The surface this binder covers on its target, a bacterial BrnT family toxin, is a stretch of β-strands bordered by loops and helices. It mixes aromatic and aliphatic side chains with several acidic ones.

Target sequence: MELEWDADKAARNMEKHGVSFEDAGLVFYDAGRIEAYDGREDYGEDRWATIGLAYSAVLYVVYTVRHEDAIRLLSARKANADERKQYREANS

The starting design, a 93-residue minibinder: MSEEELRRAAEAAFEAVRELFRTGEPGTVVELRVDSITIELEKKPDGEVEVTFYDEEGRNRGQPLPVKDEKSLSRVRSLLRAYAILIRIQREQ

Predicted structure:
């Protein structure tokens, strides 16, 4: 209930990035995750990003906050080299 | 904290950010807590407020967010609400 996504968007994300939103959701349970601001809006809602671990992969996950206090996943991909470095430094 | 308590704490933190931004003296530093998250606010000489988040162990959990106008103030409100949700999600694991 607090974590949600659009099924079509999840399917497109898997096709484009090879990352399931189920796995992407795991980053929110990573105590070492770090937050970023994505800067783009989706229907008047700000986009946020988090860099966190899902299994053995560090992911970059974009989400928004619904007015009803839910987290909605918008996209997820593997973190790039700079993002992995940020993650490691925040956890050293 | 309960879900309702977390929501109220997030709104109270937002009110502190807004007040510091609108009426705070440059150089003022405020430390707030929402359950497991510590939030540090600093009113900068140029009038912006920097908002920084720390975990229970005092580790920085992201780059500081600038509050420089009403748009960025609104953005901080939405992130504070997100933290209230995320704290609950992490505890239910």
């Amino acid at each position: 209930m607090e974590l949600e996504w659009d099924a079509d968007k999840a399917a497109r994300n898997m096709e484009k990035h090879g990352v399931s939103f189920e796995d992407a959701g795991l980053v929110f349970y990573d105590a070492g995750r770090i937050e970023a601001y994505d800067g783009r809006e989706d229907y008047g809602e700000d986009r946020w990003a988090t860099i966190g671990l899902a299994y053995s992969a560090v992911l970059y996950v974009v989400y928004t906050v619904r007015h009803e206090d839910a987290i909605r996943l918008l996209s997820a991909r593997k973190a790039n080299a700079d993002e992995r470095k940020q993650y490691r430094e925040a956890n050293s | 904290m309960s879900e309702e308590e977390l929501r109220r704490a997030a709104e109270a933190a937002f009110e502190a950010v807004r007040e510091l931004f609108r009426t705070g003296e440059p150089g003022t530093v405020v430390e707030l807590r929402v359950d497991s998250i510590t939030i540090e606010l600093e009113k900068k000489p140029d009038g912006e407020v920097e908002v920084t988040f720390y975990d229970e162990e005092g580790r920085n959990r992201g780059q500081p967010l600038p509050v420089k106008d009403e748009k960025s103030l609104s953005r901080v409100r939405s992130l504070l609400r997100a933290y209230a949700i995320l704290i609950r999600i992490q505890r239910e694991q």

Every structure and outcome here is a computed prediction, untested by experiment. Each round edits the binder's parent sequence, meaning the best design so far, and is compared with it.

## Round 1

Should we expect Arg61→Leu, Leu79→Val and Gln90→Tyr to leave binding intact, or change it?

Prediction: Change it, much for the worse. The variant has no reliable placement on the target. In the parent, loop residue Arg61 hydrogen-bonds to the target's backbone at Gly32, Arg33 and Ala90, which a leucine side chain cannot do. In the second helix, Leu79 rests on target Trp48, while Gln90 hardly reaches the target. Any of the edits could contribute, and none is kept.

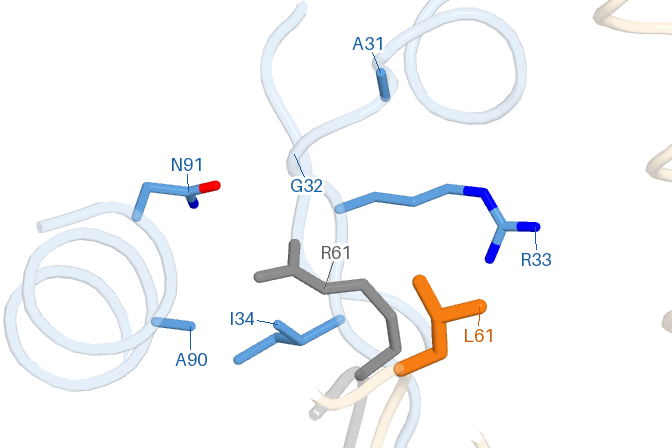
Arg61→Leu laid onto the parent's pose near target Gly32, Arg33 and Ala90, with the old side chain gray, the new one orange and target residues blue. Throughout, dashed lines are the polar contacts of just the one model drawn; some don't hold up in repeat predictions, and the text doesn't count them.

## Round 2

Would Gly62→Leu and Arg81→Ile make the binder better?

Prediction: Probably, yes, by a wide margin. Loop residue Gly62 only grazed target Glu35, whereas leucine lies against it. In the second helix, Ile81 meets target Glu68, where arginine had no lasting partner. Both may be using glutamate's hydrocarbon stem as a packing surface. Binder Gln63 also gains a backbone hydrogen bond with Glu35. Both edits enter the parent sequence.

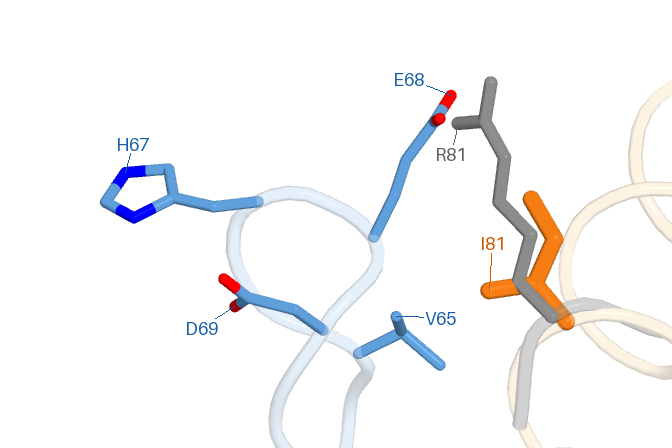
Arg81→Ile beside target Val65, His67, Glu68 and Asp69.

## Round 3

How do Lys71→Arg and Ser74→Pro affect recognition of the target?

Prediction: Recognition suffers badly. In this parent, Lys71 has no persistent contact and Ser74 just brushes target Asp46, and the variant cannot be placed with confidence. Proline lacks a backbone NH and may distort the start of the second helix, though its effect is not isolated. The parent stays.

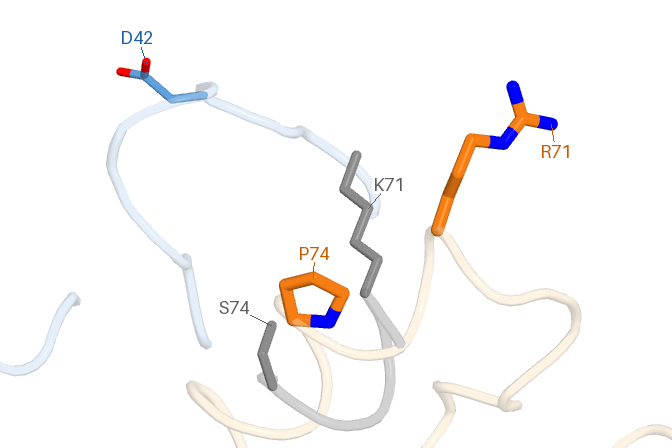
Ser74→Pro and Lys71→Arg, shown with target Asp42.

## Round 4

Would ordering Glu40→Arg with Asn60→Lys give us a better binder?

Prediction: No, an equivalent one. Binder position 40, on the second strand, makes no regular contact with either charge. In the loop, Asn60 skimmed target Ala90, and lysine skims Ile34 and Ala90. The added positive charge finds no partner, and neither edit is adopted.

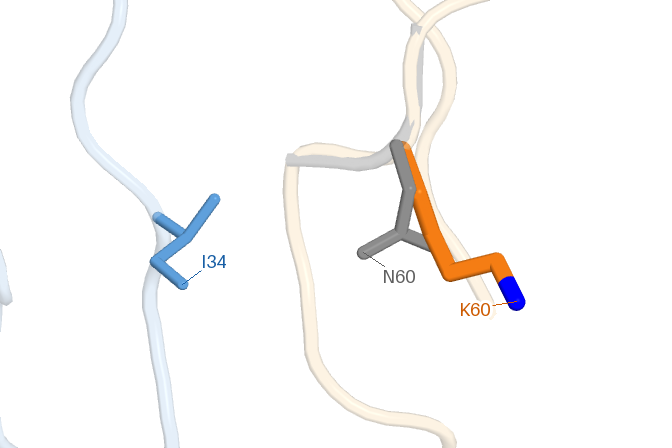
Asn60→Lys near target Ile34.

## Round 5

Our budget covers only variants that improve binding. Does Phe53→Met with Asn60→Lys and Tyr83→Met qualify?

Prediction: It qualifies; binding goes up sharply. The contacts do not explain why. Position 53, on the third strand, stays clear of the target, and Lys60 remains marginal. In the second helix, Met83 gives up tyrosine's contact with target Glu35. Perhaps the flexible methionines let the binder's own core settle better. All three edits are carried forward.

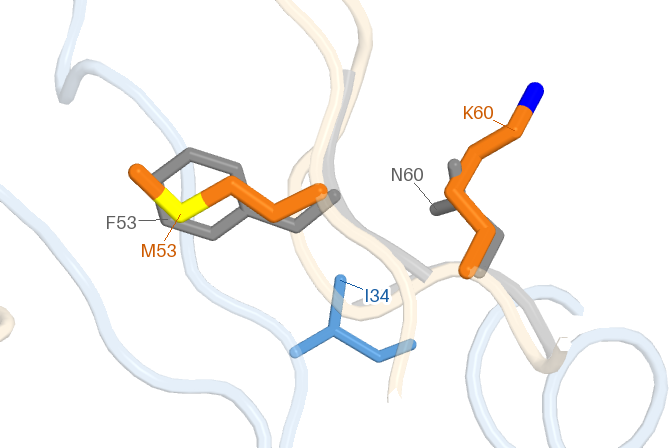
Asn60→Lys and Phe53→Met, shown with target Ile34.

## Round 6

Should we expect Arg61→Gln, Ser78→Thr and Ala82→Ser to preserve binding, or change it?

Prediction: Change it, greatly for the worse. Gln61 keeps its backbone link to target Glu35 but loses arginine's hydrogen bonds to Ala31, Gly32, Arg33, Ala90 and Asn91, plausibly because it is shorter and has fewer donors. In the second helix, Thr78 trades a hydrogen bond to target Trp48 for contact with Val65, and polar Ser82 loosens alanine's fit against target Tyr63. The edits are discarded.

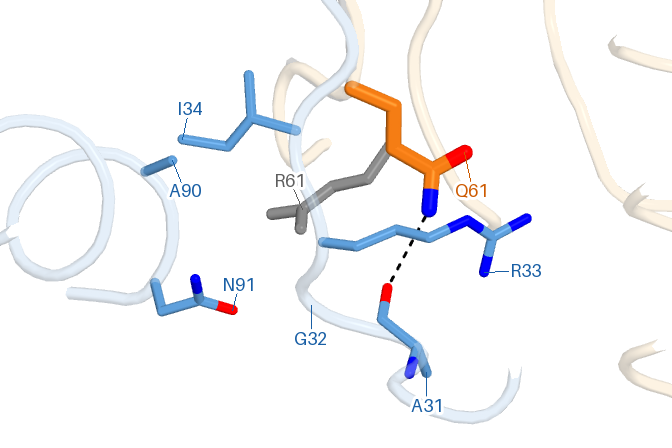
Arg61→Gln among target Ala31, Gly32, Arg33, Ala90 and Asn91.

## Round 7

Would Lys71→Glu and Ile85→Phe improve the binder?

Prediction: Probably not; it looks far worse. Lys71 pairs with target Glu41 in this parent, and glutamate switches to target Arg40. Further along the helix, Ile85 nestles among target Glu2, Asp69, Ala70 and Ile71, while phenylalanine reaches only Glu2 and Ile71. A flat ring may fit this hollow poorly, and the charge reversal may also cost something. We keep the parent.

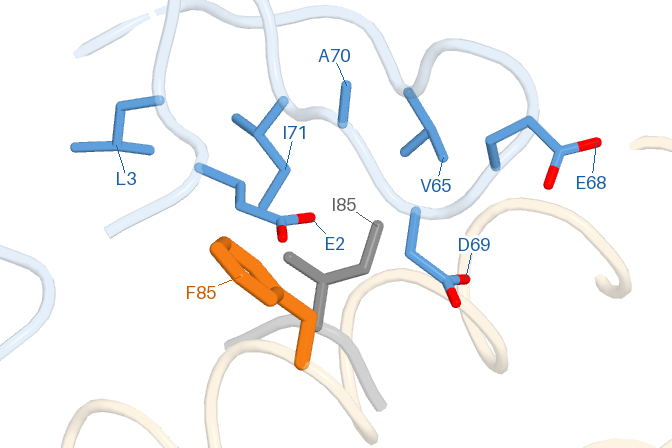
Ile85→Phe beside target Glu2, Asp69, Ala70 and Ile71.

## Round 8

What do Arg61→Lys, Leu79→Tyr and Ile85→Ser do to recognition?

Prediction: Recognition suffers heavily. Lys61 still bonds to the backbone of target Ala31 and Arg33, but lets go of Gly32, Ala90 and Asn91. Little Ser85 abandons isoleucine's contacts and merely grazes target Met1. Tyr79 stays on target Trp48 and adds a hydrogen bond to Glu35, which apparently cannot compensate. Nothing is retained.

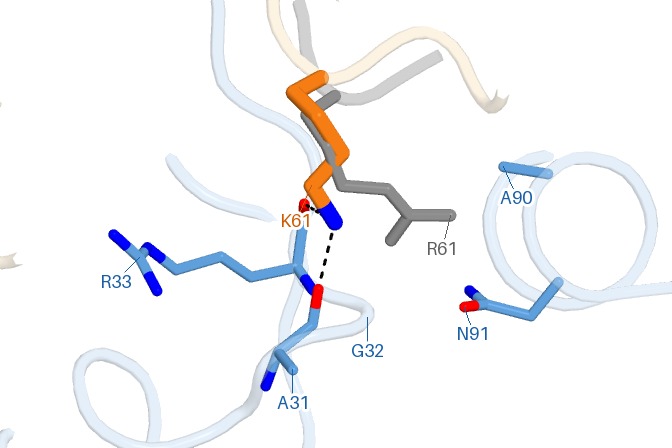
Arg61→Lys near target Ala31, Gly32, Arg33, Ala90 and Asn91.

## Round 9

Would ordering Arg59→Trp with Gln90→Tyr get us a better binder?

Prediction: No, one about as good. In the loop, tryptophan covers target Ala90, Asn91 and Ser92, which arginine only brushed. Near the helix end, Tyr90 exchanges glutamine's hydrogen bond to target Arg33 for contact with Tyr29 and Ala31. Binder Arg61 also loses its bond to Arg33, so the extra packing may be offset by lost hydrogen bonds. The parent is unchanged.

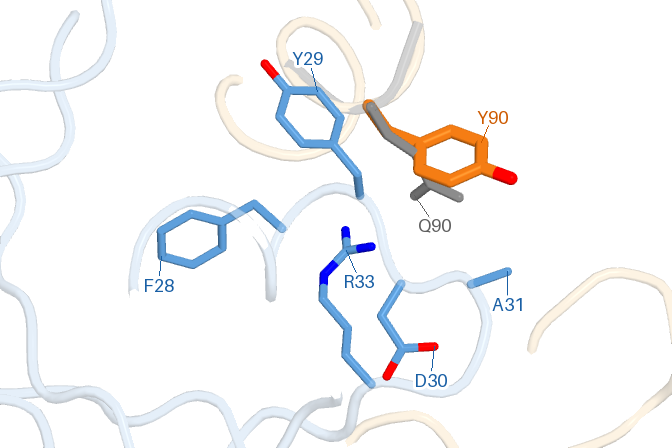
Gln90→Tyr beside target Tyr29, Ala31 and Arg33.

## Round 10

If we can pay only for improved binding, does Leu62→Asn with Arg75→His qualify?

Prediction: It doesn't; binding drops steeply. Early in the second helix, Arg75 lies against target Tyr37 and Trp48 and forms salt bridges with Glu41 and Asp46. Histidine, shorter and mostly neutral, hydrogen-bonds to Tyr37 and Asp46 but loses the salt bridges and Trp48. That seems the likelier cause, since Asn62 still meets target Glu35 as leucine did. Both edits are dropped.

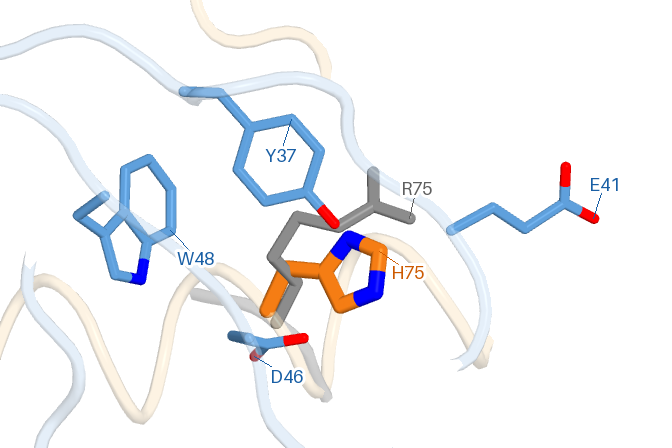
Arg75→His among target Tyr37, Glu41, Asp46 and Trp48.

## Round 11

Will Gln63→Glu, Arg75→Leu and Leu86→Met leave binding intact, or change it?

Prediction: Change it, very much for the worse. No dependable arrangement of the complex emerges. Glu63 would put a negative charge near target Glu35, in place of a glutamine that hydrogen-bonds to target Gln86. Leu75 cannot form arginine's salt bridges, and Met86 replaces a leucine seated on target Phe28 and Ile71. We cannot divide the blame, and the parent stands.

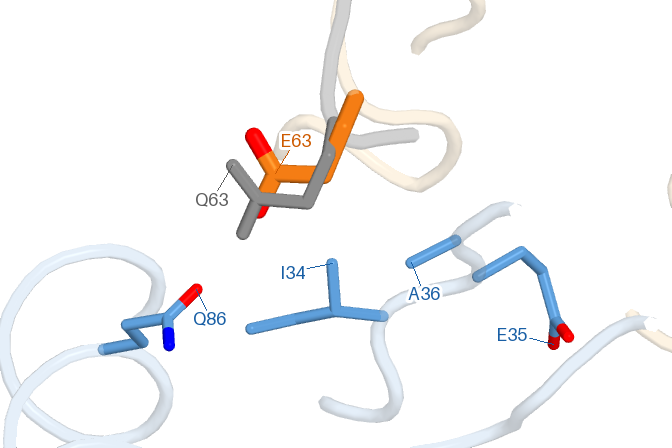
Gln63→Glu laid onto the parent's pose near target Glu35, Ala36 and Gln86.

## Round 12

Would Leu86→Val and Gln90→Asn make a better binder?

Prediction: Probably not; it looks unchanged. The shorter Val86 keeps target Phe28 but loses Ile71, which binder Ala82 now touches. Asn90 moves its hydrogen bond from target Arg33 to the backbone of Phe28 and leans on Tyr29. This part of the helix seems able to rearrange around smaller side chains. Neither edit goes forward.

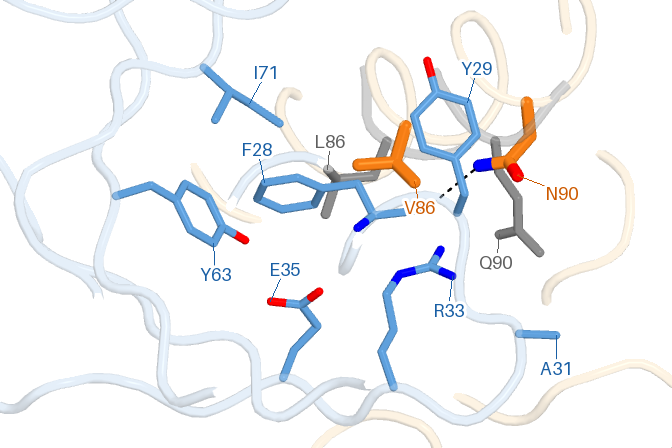
Leu86→Val and Gln90→Asn near target Phe28, Tyr29, Arg33 and Ile71.

## Round 13

How is recognition affected by Leu86→Val, Arg88→Lys and Ile89→Thr?

Prediction: Recognition suffers greatly. Val86 again holds only target Phe28. Lys88 preserves the salt bridge to target Glu2 without arginine's close packing, and the more polar Thr89 leaves Glu2 for Met1 while keeping Tyr29. Valine was tolerated in round 12, so suspicion falls on the looser fit around Glu2. The parent remains.

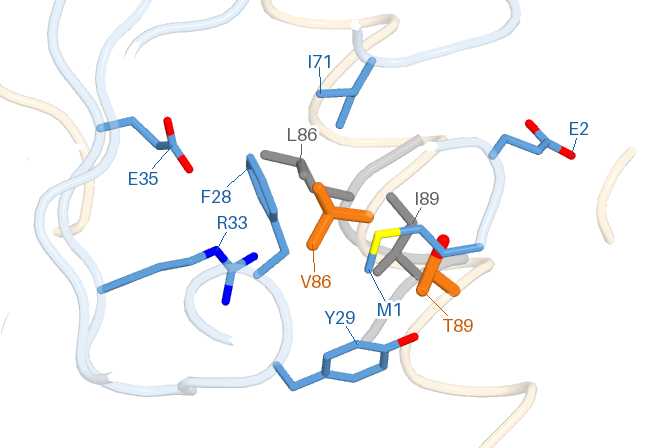
Leu86→Val and Ile89→Thr near target Met1, Glu2, Phe28 and Tyr29.

## Round 14

Would an order for Gln63→Met, Ile85→Glu and Arg88→Leu bring us a better binder?

Prediction: No, a much worse one. The binder sits differently, with Met63 at target Tyr29 and Ala31, away from glutamine's partners Glu35, Ala36 and Gln86. Glu85 and Leu88 have no lasting contacts. Putting an acid near target Glu2 and Asp69 while removing the arginine paired with Glu2 could well dislodge the helix. These edits are set aside.

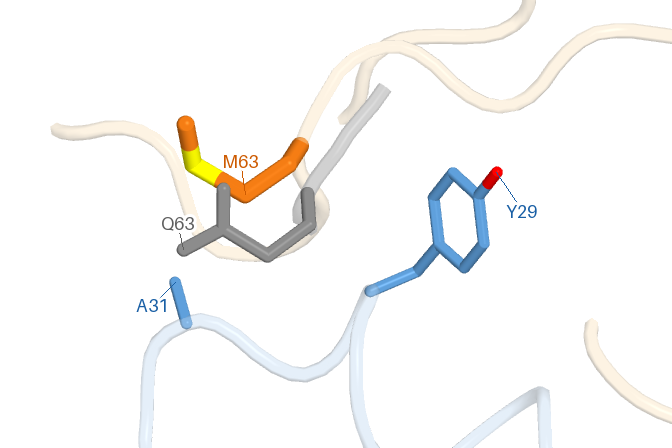
Gln63→Met near target Tyr29 and Ala31, with the old binder laid onto the new pose.

## Round 15

With funds only for gains in binding, does Arg61→Leu with Ile89→Leu qualify?

Prediction: It doesn't; binding falls a long way. Leu61 retains only the backbone link to target Glu35, and nearby binder Gln63 loses its hold on Glu35, Ala36 and Gln86. This suggests that arginine helps position the whole loop. Leu89 may add to the loss, keeping target Glu2 but slipping off Tyr29. We stay with the parent.

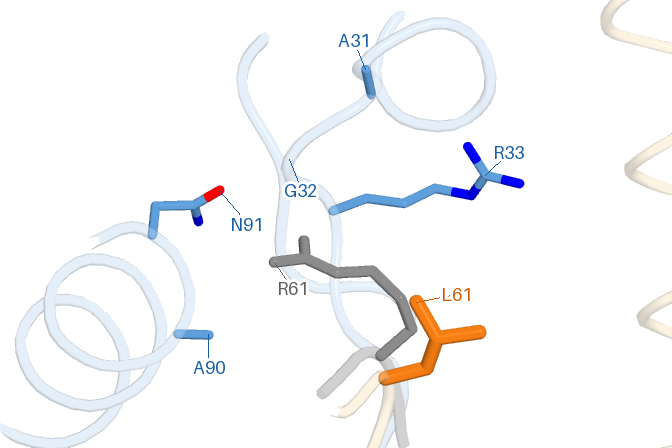
Arg61→Leu near target Ala31, Gly32, Arg33, Ala90 and Asn91.

## Round 16

Should we expect binding to stay intact or change with Arg61→Lys and Ile81→Met?

Prediction: It changes, for the worse. Lysine again reaches target Ala31 and Arg33 but misses Gly32, Ala90 and Asn91, although binder Lys60 picks up Ala90. Charge alone seems a poor substitute for arginine's broad, forked tip. Met81 keeps target Glu68 but loses isoleucine's contact with Val65. Neither edit is kept.

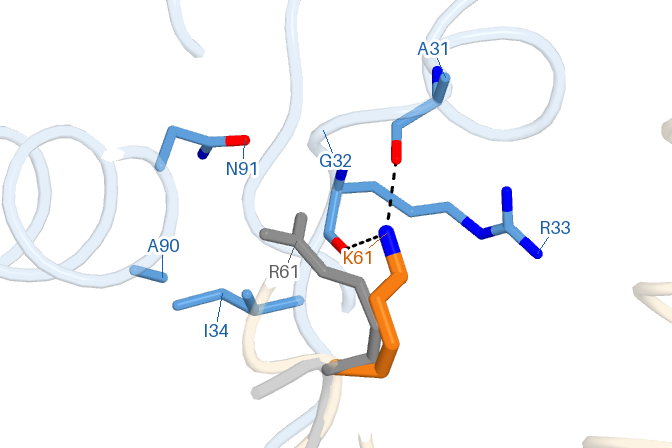
Arg61→Lys among target Ala31, Gly32, Arg33, Ala90 and Asn91.

## Round 17

Would Glu50→Asn and Leu62→Gly make the binder better?

Prediction: Probably not; it looks worse. Position 50, on the third strand, stays off the target either way. Gly62 gives up leucine's packing on target Glu35, and binder Gln63 loses its backbone bond there, reversing what we saw in round 2. Glycine's flexibility may leave the loop less ready to pair with the target's strand. The parent holds.

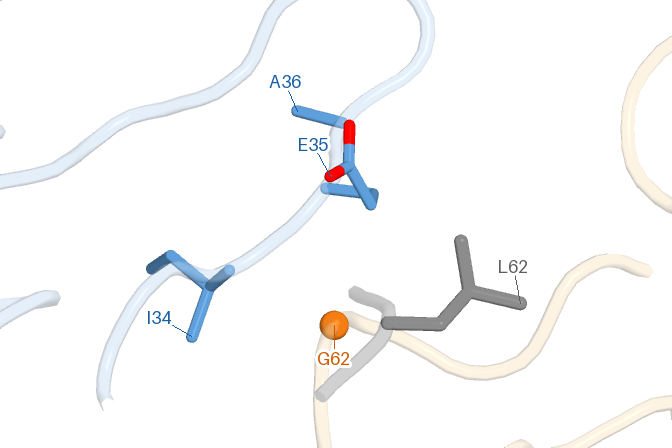
Leu62→Gly beside target Ile34, Glu35 and Ala36.

## Round 18

What effect do Arg59→His, Lys71→His and Arg75→Tyr have on recognition?

Prediction: Recognition suffers severely. His59 stays peripheral, as arginine was. His71 leaves target Glu41 to hydrogen-bond with Arg40. Tyr75 still lies against target Tyr37, Asp46 and Trp48, but without arginine's salt bridges or its hydrogen bond to Tyr37. Filling the space appears insufficient on this acidic patch. None of the edits is adopted.

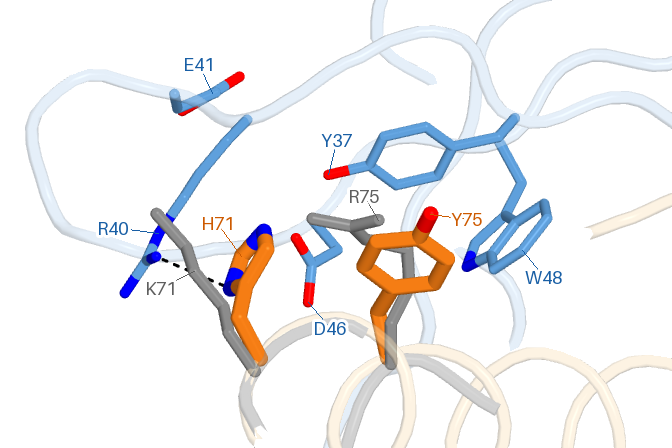
Arg75→Tyr and Lys71→His among target Tyr37, Arg40, Glu41, Asp46 and Trp48.

## Round 19

Would ordering Met83→Tyr with Ile89→Leu give us a better binder?

Prediction: No, a far worse one. Tyr83 restores the contact with target Glu35 that methionine lacks, while Leu89 only grazes target Glu2 and Tyr29, where isoleucine sat snugly. Either the branching at position 89 or undoing part of round 5 could be responsible. The parent is kept.

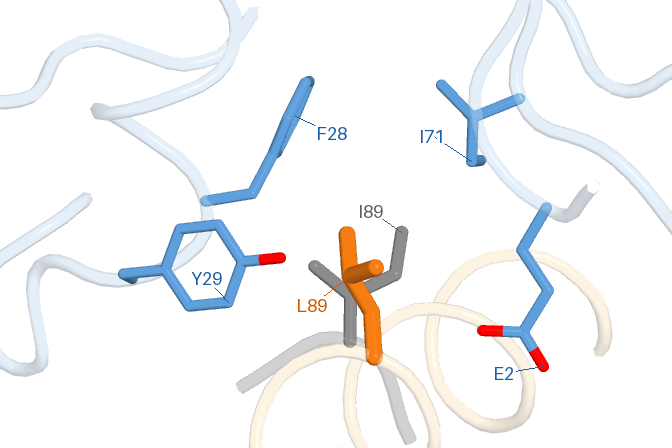
Ile89→Leu near target Glu2, Phe28 and Tyr29.

## What this target wants

The best design comes from round 5 and is predicted to be far better than the start, with a confidently modelled interface. It carries Phe53→Met, Asn60→Lys, Gly62→Leu, Arg81→Ile and Tyr83→Met.

Final sequence: MSEEELRRAAEAAFEAVRELFRTGEPGTVVELRVDSITIELEKKPDGEVEVTMYDEEGRKRLQPLPVKDEKSLSRVRSLLIAMAILIRIQREQ

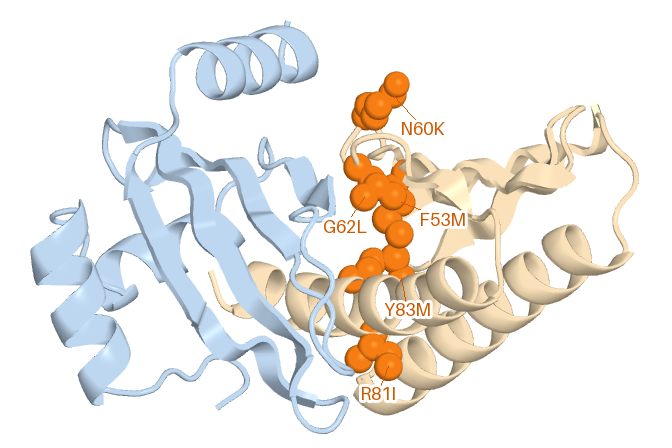
The final complex, with the target pale blue, the binder pale orange and side chains that differ from the start as orange spheres.

Edits always came in groups, so preferences at single positions are inferences. In the binder's loop, the predictions favor Arg61, whose hydrogen bonds span the target's Ala31 to Arg33 loop and its Ala90 and Asn91. They also favor Leu62 and Gln63 along the target strand at Glu35.

At the start of the second helix, they favor long, positive side chains: Lys71 for target Glu41, and Arg75 for Glu41 and Asp46. Further along, they favor compact nonpolar ones: Leu79 on target Trp48, Ile81 on Val65 and Glu68, Ala82 on Tyr63, Ile85 by Ile71, leucine or valine at 86 on Phe28, and Ile89 on Tyr29. Ser78 hydrogen-bonds to target Trp48, and Arg88 pairs with target Glu2. Met53 and Met83 belong to the favored design for reasons the contacts leave open, while binder positions 40, 59 and 90 look more forgiving.

The predictions argue against replacing Arg61, even with lysine, removing the charge at 75, or putting glycine at 62 or proline at 74. They also disfavor an aromatic or polar residue at 85, and exchanging Ile89 for leucine or threonine.